Student: The target is an alpha/beta fold hydrolase from Demequina, possibly just one domain, with this sequence: MTDTRVLLLHGMSPRNPSHWLWPLAEQLRERRIPVQLPLLPQCGAPSFEAWRDVALQELEMLGDGDRVVVAHSLGTVLWSLLAAELPDRLKVSRALLVAPPTPRELVHSVASFRCDDDVMGAGARAGAGAVTVVGREVDPHRTQSLEQLTRGWGVDVHELPGSGHLNPADGHGPWAWPLEWVLGSSAAPALGGGAFSLHA

The starting nanobody, numbered sequentially rather than by an antibody scheme, is: QVQLVESGGGLVQPGGSLRLSCAASGFTFRSKDMSWVRQAPGEGFEWVSSISRFGDTLDGDSAKGRFTTSRDDAKNTLYLQMSNLQPEDTGVYYCATVKEGSLIRQYDSWGQGTQVTVSS

Backbone model:
């Protein structure tokens, strides 16, 4: 039925097998869904240009078909900025942006990713047929509510209760919902228990 | 004991200039990213500018083209050169150390602030 292929974009933290992106990639591979989760270069001193170049190559390598992007944290800014420049042949059908930081407030170590909020929103939409944004009510890497950040983006926004960055450091590990979203579910995102969750 | 002491504020007419200083002690100044932050009366804190430990600067929208941030690591001093000041620049100006490990600017330590008043 679907010719789905997935690009997963991590944030600034090094790969962490407990981070939900890792199990998501494994579950997609088990289902024989083409998936790329590139290790983006020099995560201690990230450069938009270097990350963009890798992400574009990985998107190319997914081949033709129904391309989908799932990004977390700084990866959401990476997608949004790179998506603004995508040729039509590389545009994706859907993008899931999880826990976006406030892009105009980014610090020196990630300054090449800094942009205005509306630039991020316009870019995210330019490269995808539909965009879904998910984040907690409070996020230590975001200075506005999720509604305020995404105002005027024209995207589907879901706010989860509580505080955190949807990563293991804030007590949020394995997460089943992103797989359901990739597989086409219209179900609203559901938060796990609040502490790091193990498999059932 | 981390200490940050701002000075150089005062009353100035619109279009005027001021140079703020922040004397730092109690930590390794050359290893810390630094920011200027301001607070207008009845308002929240607004980021003005930052300078990395390598001397690279980032400016907030209100500072672009008018303010220059610099540091002197030999003197443990942070500077803000302000020009073409306007009434909306009125507020208390703070120097702060930037917390490591966050994607957005968060601050570890703050000074007591120096008042800048732009009024005719």
């Amino acid at each position: 039925m679907t010719d789905t292929r997935v690009l997963l974009l991590h944030g600034m933290s090094p790969r962490n097998p407990s981070h939900w992106l890792w199990p998501l990639a494994e579950q997609l591979r088990e289902r024989r869904i083409p998936v790329q989760l590139p290790l983006l270069p020099q995560c201690g001193a990230p450069s938009f240009e270097a990350w963009r170049d890798v992400a574009l190559q990985e998107l190319e390598m997914l081949g033709d078909g129904d391309r989908v992007v799932v990004a977390h944290s700084l990866g959401t800014v990476l997608w949004s900025l790179l998506a603004a420049e995508l040729p039509d042949r590389l545009k994706v059908s859907r993008a899931l942006l999880v826990a976006p930081p406030t892009p105009r407030e980014l610090v020196h170590s990630v300054a090449s990713f800094r942009c205005d909020d509306d630039v991020m929103g316009a870019g995210a939409r330019a490269g995808a047929g539909a965009v879904t944004v998910v984040g907690r009510e409070v996020d230590p890497h975001r200075t506005q509510s999720l509604e305020q950040l995404t105002r005027g983006w024209g995207v589907d926004v879901h706010e989860l209760p509580g505080s955190g960055h949807l990563n293991p450091a804030d007590g949020h590990g394995p997460w089943a919902w992103p797989l359901e979203w990739v597989l086409g579910s219209s179900a609203a995102p559901a938060l796990g228990g609040g502490a790091f969750s193990l498999h059932a | 004991q981390v200490q940050l002491v701002e000075s150089g504020g005062g009353l100035v007419q619109p279009g005027g200039s001021l140079r703020l200083s922040c004397a730092a002690s109690g930590f390794t100044f050359r290893s810390k990213d630094m920011s200027w932050v301001r607070q207008a009366p009845g308002e929240g804190f607004e980021w003005v500018s930052s300078i990395s430990r390598f001397g690279d600067t980032l400016d907030g929208d209100s500072a672009k083209g008018r303010f220059t941030t610099s540091r002197d690591d030999a003197k443990n001093t942070l500077y803000l050169q302000m020009s073409n000041l306007q009434p909306e620049d009125t507020g208390v100006y703070y120097c702060a150390t930037v917390k490591e490990g966050s994607l957005i600017r968060q601050y570890d330590s703050w000074g007591q602030g120096t008042q800048v008043t732009v009024s005719s």

How does it sit?

Tutor: Every structure and outcome here is computed, not measured. The binder grips mostly target loops. Its CDR2 gathers around target H108, while CDR3 pairs backbones with target E105 and V107 and reaches H141.

Student: What does R105M do? Binder R105 forms a salt bridge with target E105, hydrogen-bonds to L106's backbone and rests against V107, near R114.

Tutor: It is expected to help, and becomes the incumbent. Methionine gives up the side-chain bonds but keeps the backbone pairing and V107 contact, while binder I104 gains target L106. Removing a positive charge near R114 may outweigh the lost salt bridge.

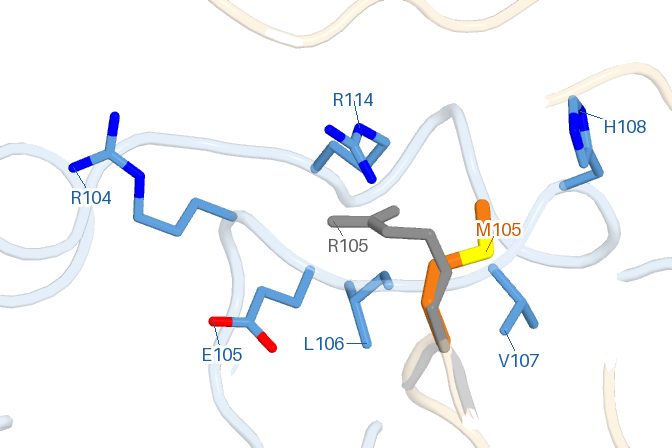
R105M near target E105, V107 and R114, with the old side chain gray, the new orange and target residues blue. Each close-up shows one of several predicted models, with close polar atoms joined by dashes; a bond that most other predictions lack is treated as absent in the text.

Student: And L58I? This CDR2 leucine lies against target H108, A111 and R114.

Tutor: That is expected to hurt. Isoleucine keeps H108 and R114 but loses A111, perhaps because branching nearer the backbone suits this surface less well.

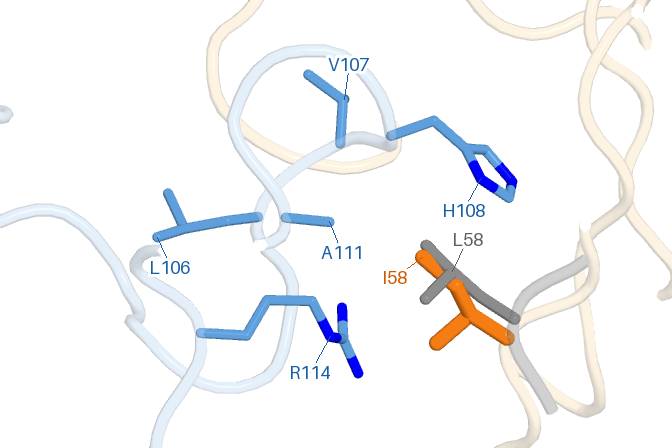
L58I beside target H108, A111 and R114.

Student: Consider I51V+S52D+L103Y. Binder I51 grazes target H108, S52 presses against it, and L103 nestles among target M12, P101, V110 and H141.

Tutor: The set is expected to hurt badly, leaving no reliable placement. A new charge or a bulky ring could be responsible, but their effects can't be separated.

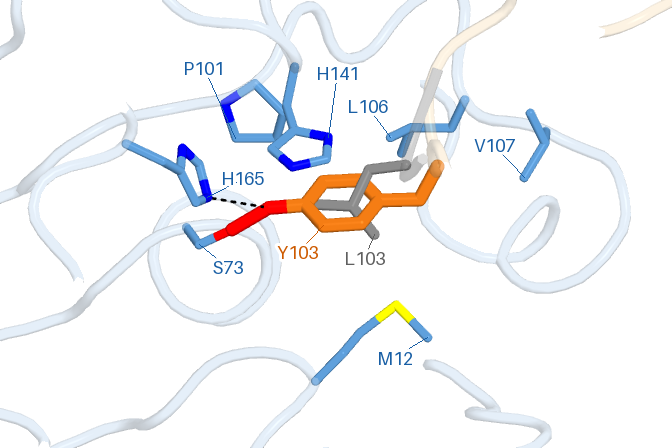
L103Y with target M12, P101, V107 and H141.

Student: What about S50L, at another serine touching target H108?

Tutor: It is expected to hurt greatly, and the binding arrangement becomes uncertain. There may be too little room for leucine beside the histidine.

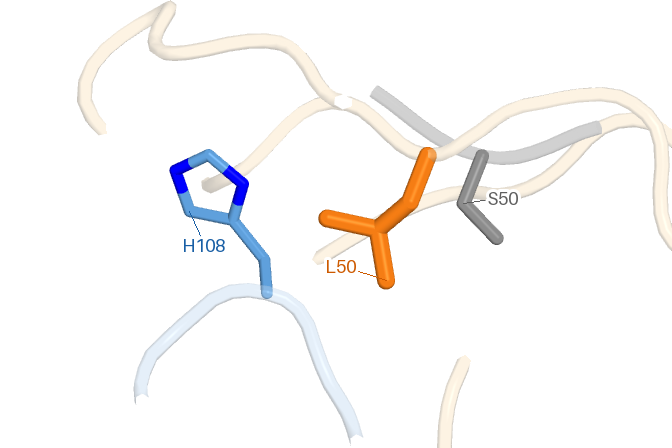
S50L next to target H108.

Student: CDR1's D33 also contacts target H108. How does D33L fare?

Tutor: Expect it to hurt severely, with no dependable model of the complex. The histidine plausibly prefers a polar, acidic neighbor to a hydrocarbon.

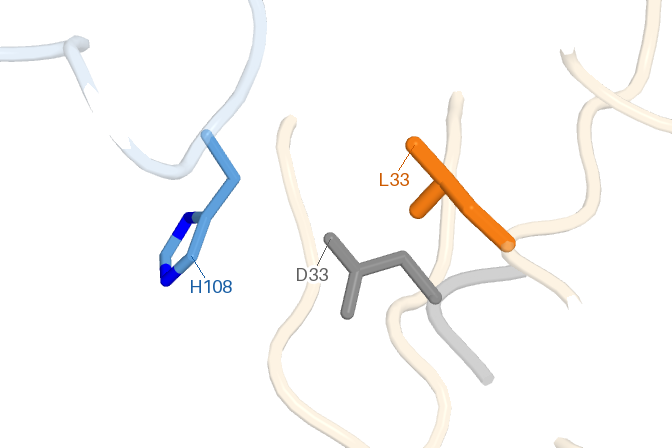
D33L next to target H108.

Student: Take D56L+T57S+I104V. Binder D56 and T57 skim target H108, while I104 contacts target T102, E105, L106, H141 and R142.

Tutor: Together they are expected to hurt a lot. The nanobody has no clear position, and no single substitution can be blamed.

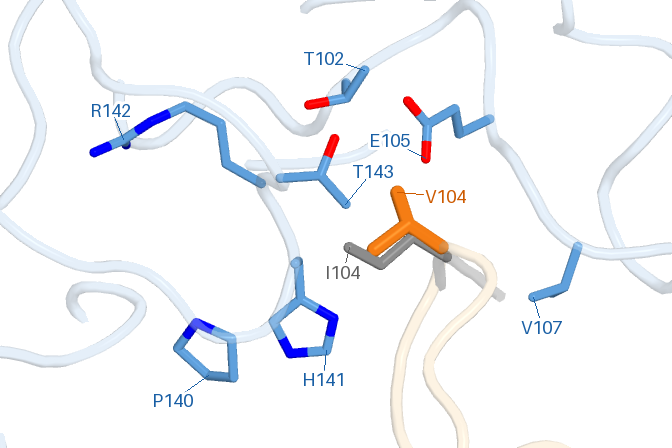
I104V among target T102, E105, H141 and R142.

Student: And T57Q alone, given that threonine's faint contact with target H108?

Tutor: It is expected to hurt. Glutamine touches H108 just as lightly, so the contacts don't explain why.

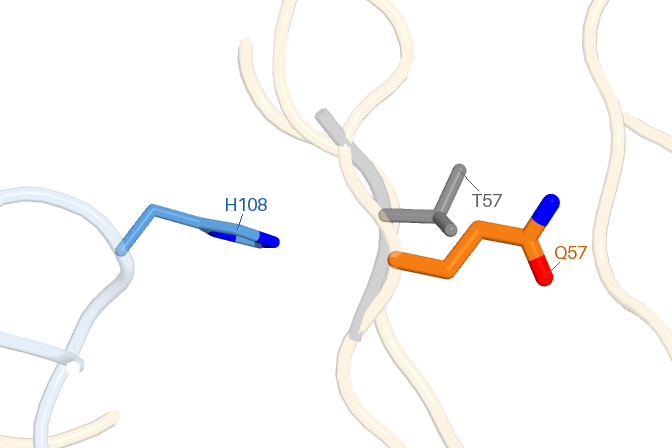
T57Q near target H108.

Student: How about S52Y+D56E+L58S? All three binder positions meet target H108, D56 only lightly, and L58 also covers A111 and R114.

Tutor: This candidate is expected to hurt heavily, and its placement is unresolved. Crowding at 52 and lost hydrophobic contact at 58 are both possible causes.

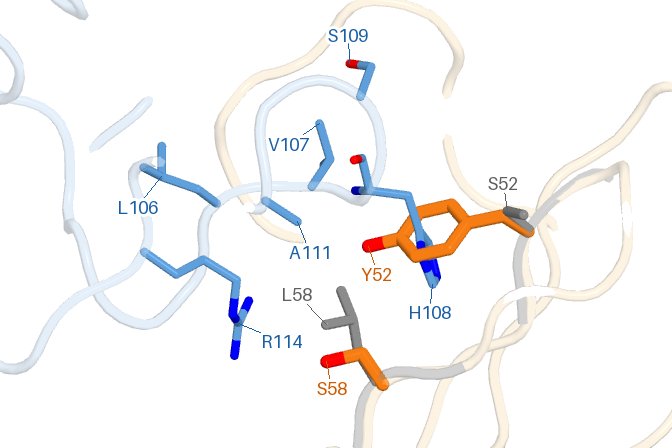
L58S and S52Y near target H108, A111 and R114, overlaid on the earlier design's pose.

Student: What if D33N replaces the aspartate resting on target H108?

Tutor: It is expected to hurt, though less than leucine. Asparagine only brushes H108, and binder S50 loses its packing there. Since asparagine has a similar shape, both results suggest the negative charge matters.

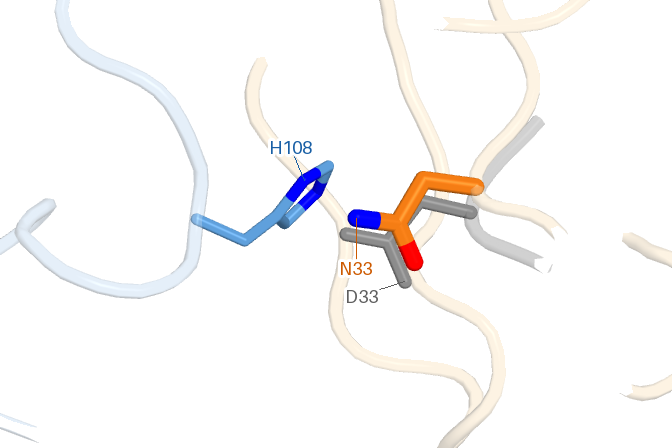
D33N beside target H108.

Student: What of I104G? That isoleucine spans target T102, E105, L106, H141 and R142.

Tutor: It is expected to hurt sharply, with no trustworthy docking. Glycine probably leaves a gap between the target loops and makes CDR3 floppier.

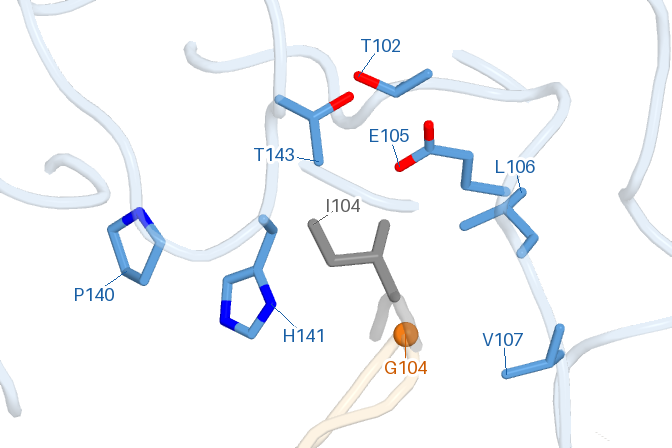
I104G among target T102, E105, L106 and H141.

Student: Then L58N+G101N+Q106E? Binder L58 covers target H108, A111 and R114, G101 grazes H141, and Q106 hydrogen-bonds to P140's backbone.

Tutor: These are expected to hurt substantially, and no convincing complex emerges. A polar residue at 58 may fit poorly, but either companion could also be responsible.

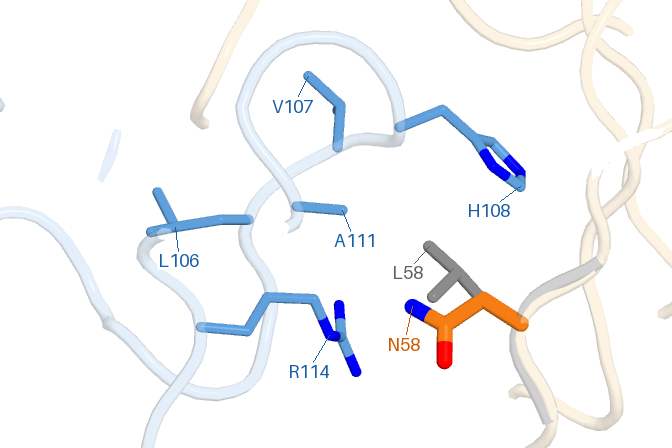
L58N near target H108, A111 and R114, overlaid on the earlier design's pose.

Student: And S102V+I104V+Q106T? Binder S102 skims target V107, P140 and H141, I104 sits between the E105 and H141 loops, and Q106 bonds to P140.

Tutor: The combination is expected to help, and joins R105M in the new incumbent. V102 packs against target H141. V104 keeps T102, E105 and H141, trading L106 and R142 for T143. T106 loses the P140 bond and just reaches T143. Binder S50 now hydrogen-bonds to target H108 instead of packing against it. Compact side chains may seat the loop better, though none earns individual credit. I104V also appears in an earlier set expected to hurt, so its companions matter.

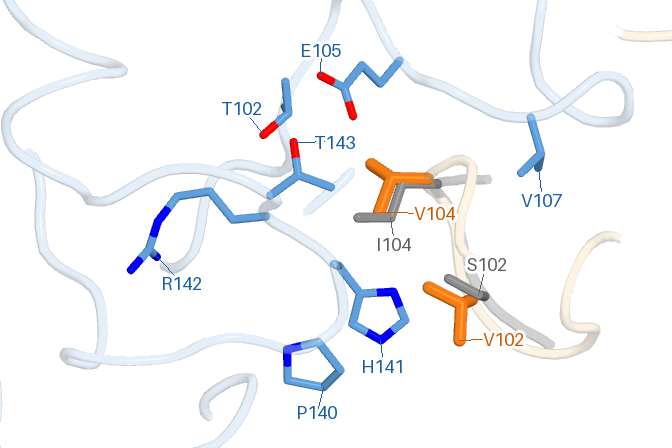
I104V and S102V with target T102, E105, H141 and T143.

Student: What does S52F do? Binder S52 touches target H108 and shares a backbone hydrogen bond with it.

Tutor: It is expected to hurt markedly, leaving the binding mode in doubt. The ring is probably too large for this spot.

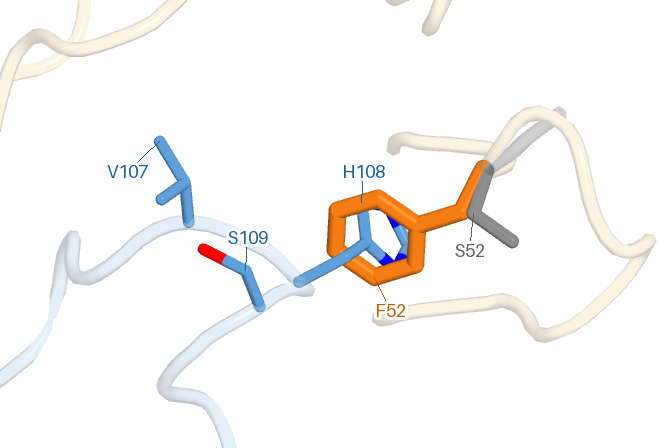
S52F near target V107, H108 and S109, overlaid on the earlier design's pose.

Student: Consider V102S+V104I+M105I. Binder V102 rests on target H141, V104 on T102, E105, H141 and T143, and M105 on V107 while pairing with E105's backbone.

Tutor: That is expected to hurt badly. S102 hydrogen-bonds to target H141, I104 recovers its former contacts, and I105 keeps methionine's. Binder S50 loses its bond to H108, but the contacts hardly explain so large a drop, and the cause isn't isolated.

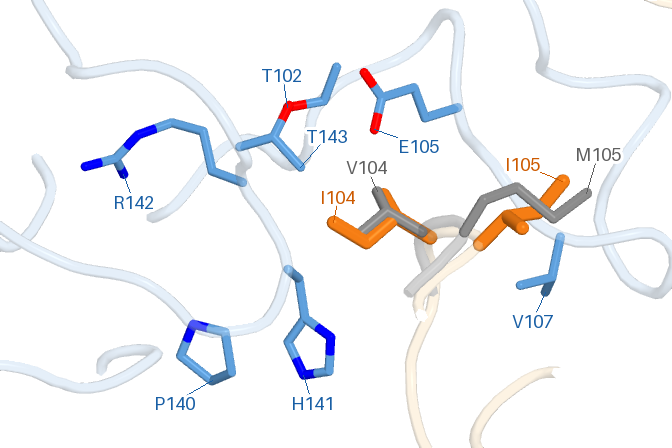
V104I and M105I with target E105, V107, H141 and R142.

Student: And S52L, at that same serine against target H108?

Tutor: Leucine is also expected to hurt greatly, with no settled placement. Like phenylalanine, it suggests that this position needs something small, and perhaps polar.

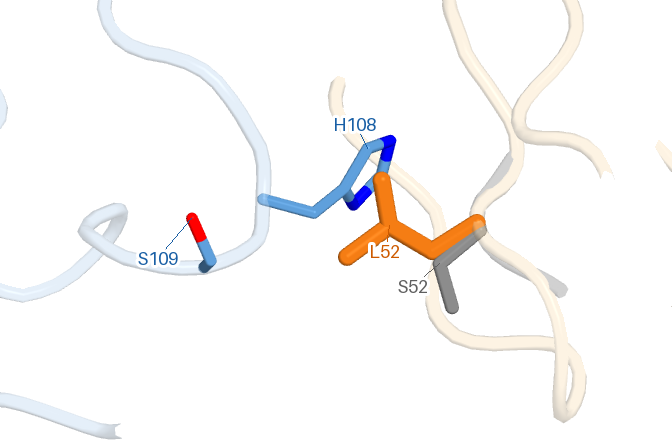
S52L near target H108 and S109, overlaid on the earlier design's pose.

Student: What about S50G+L58A+T106N? Binder S50 hydrogen-bonds to target H108, L58 covers H108, A111 and R114, and T106 grazes T143.

Tutor: They are expected to hurt severely, and the nanobody can't be placed reliably. Removing a hydroxyl and trimming the leucine could strip support from H108, although each one's share is unknown.

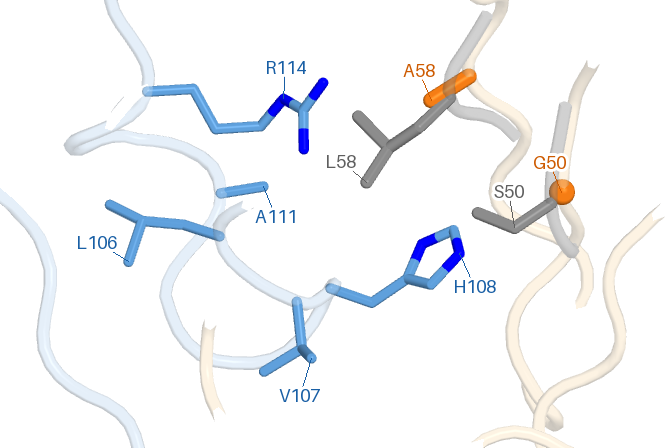
L58A and S50G near target H108, A111 and R114, overlaid on the earlier design's pose.

Student: How does L103Y fare alone? The leucine contacts target M12, P101, V110 and H141, and its backbone bonds to V107 and H141.

Tutor: It is expected to hurt. Tyrosine keeps those bonds and the packing on M12 and H141, but loses P101 and V110. Binder S50's bond to H108 also goes. A flat ring seems to fit this largely hydrophobic pocket less well.

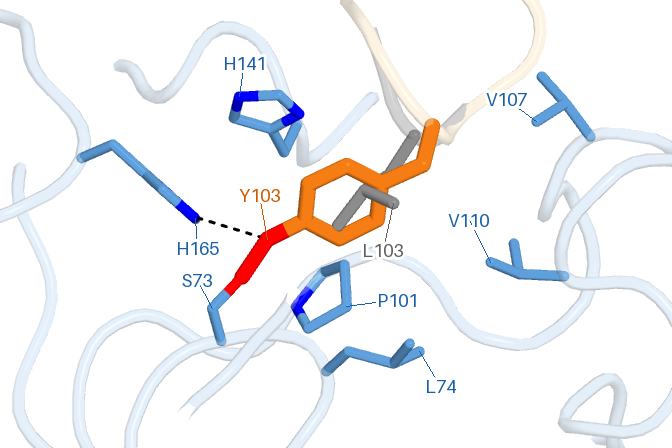
L103Y among target P101, V107, V110 and H141.

Student: Which design is best overall?

Tutor: The one carrying S102V+I104V+R105M+Q106T: QVQLVESGGGLVQPGGSLRLSCAASGFTFRSKDMSWVRQAPGEGFEWVSSISRFGDTLDGDSAKGRFTTSRDDAKNTLYLQMSNLQPEDTGVYYCATVKEGVLVMTYDSWGQGTQVTVSS

It is predicted to bind far better than the start, with moderate confidence in the interface.

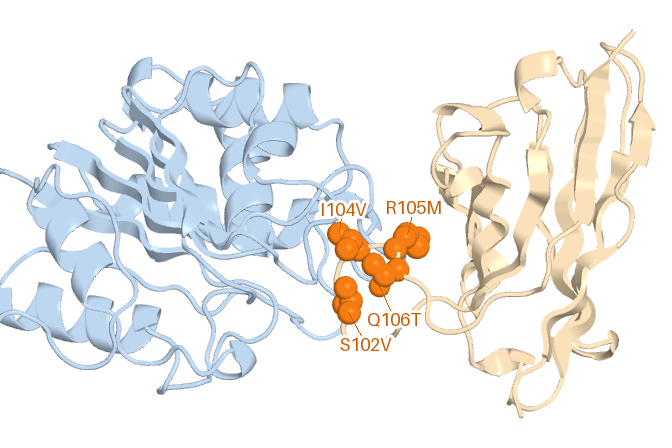
The final complex, target pale blue and binder pale orange, with side chains that differ from the start as orange spheres.

Student: So what does this target want?

Tutor: The predictions favor two anchors. Around target H108, they favor small serines at binder 50 and 52, aspartate at 33, and leucine at 58 reaching A111 and R114. In CDR3, they favor leucine at 103 in the hydrophobic pocket and uncharged methionine at 105, with backbone pairing to target V107 and E105. Valines at 102 and 104, against target H141, are favored as a set with threonine at 106. They disfavor bulk at 50 and 52, a neutral residue at 33, glutamine at 57, isoleucine at 58, tyrosine at 103, glycine at 104, and arginine at 105 near target R114.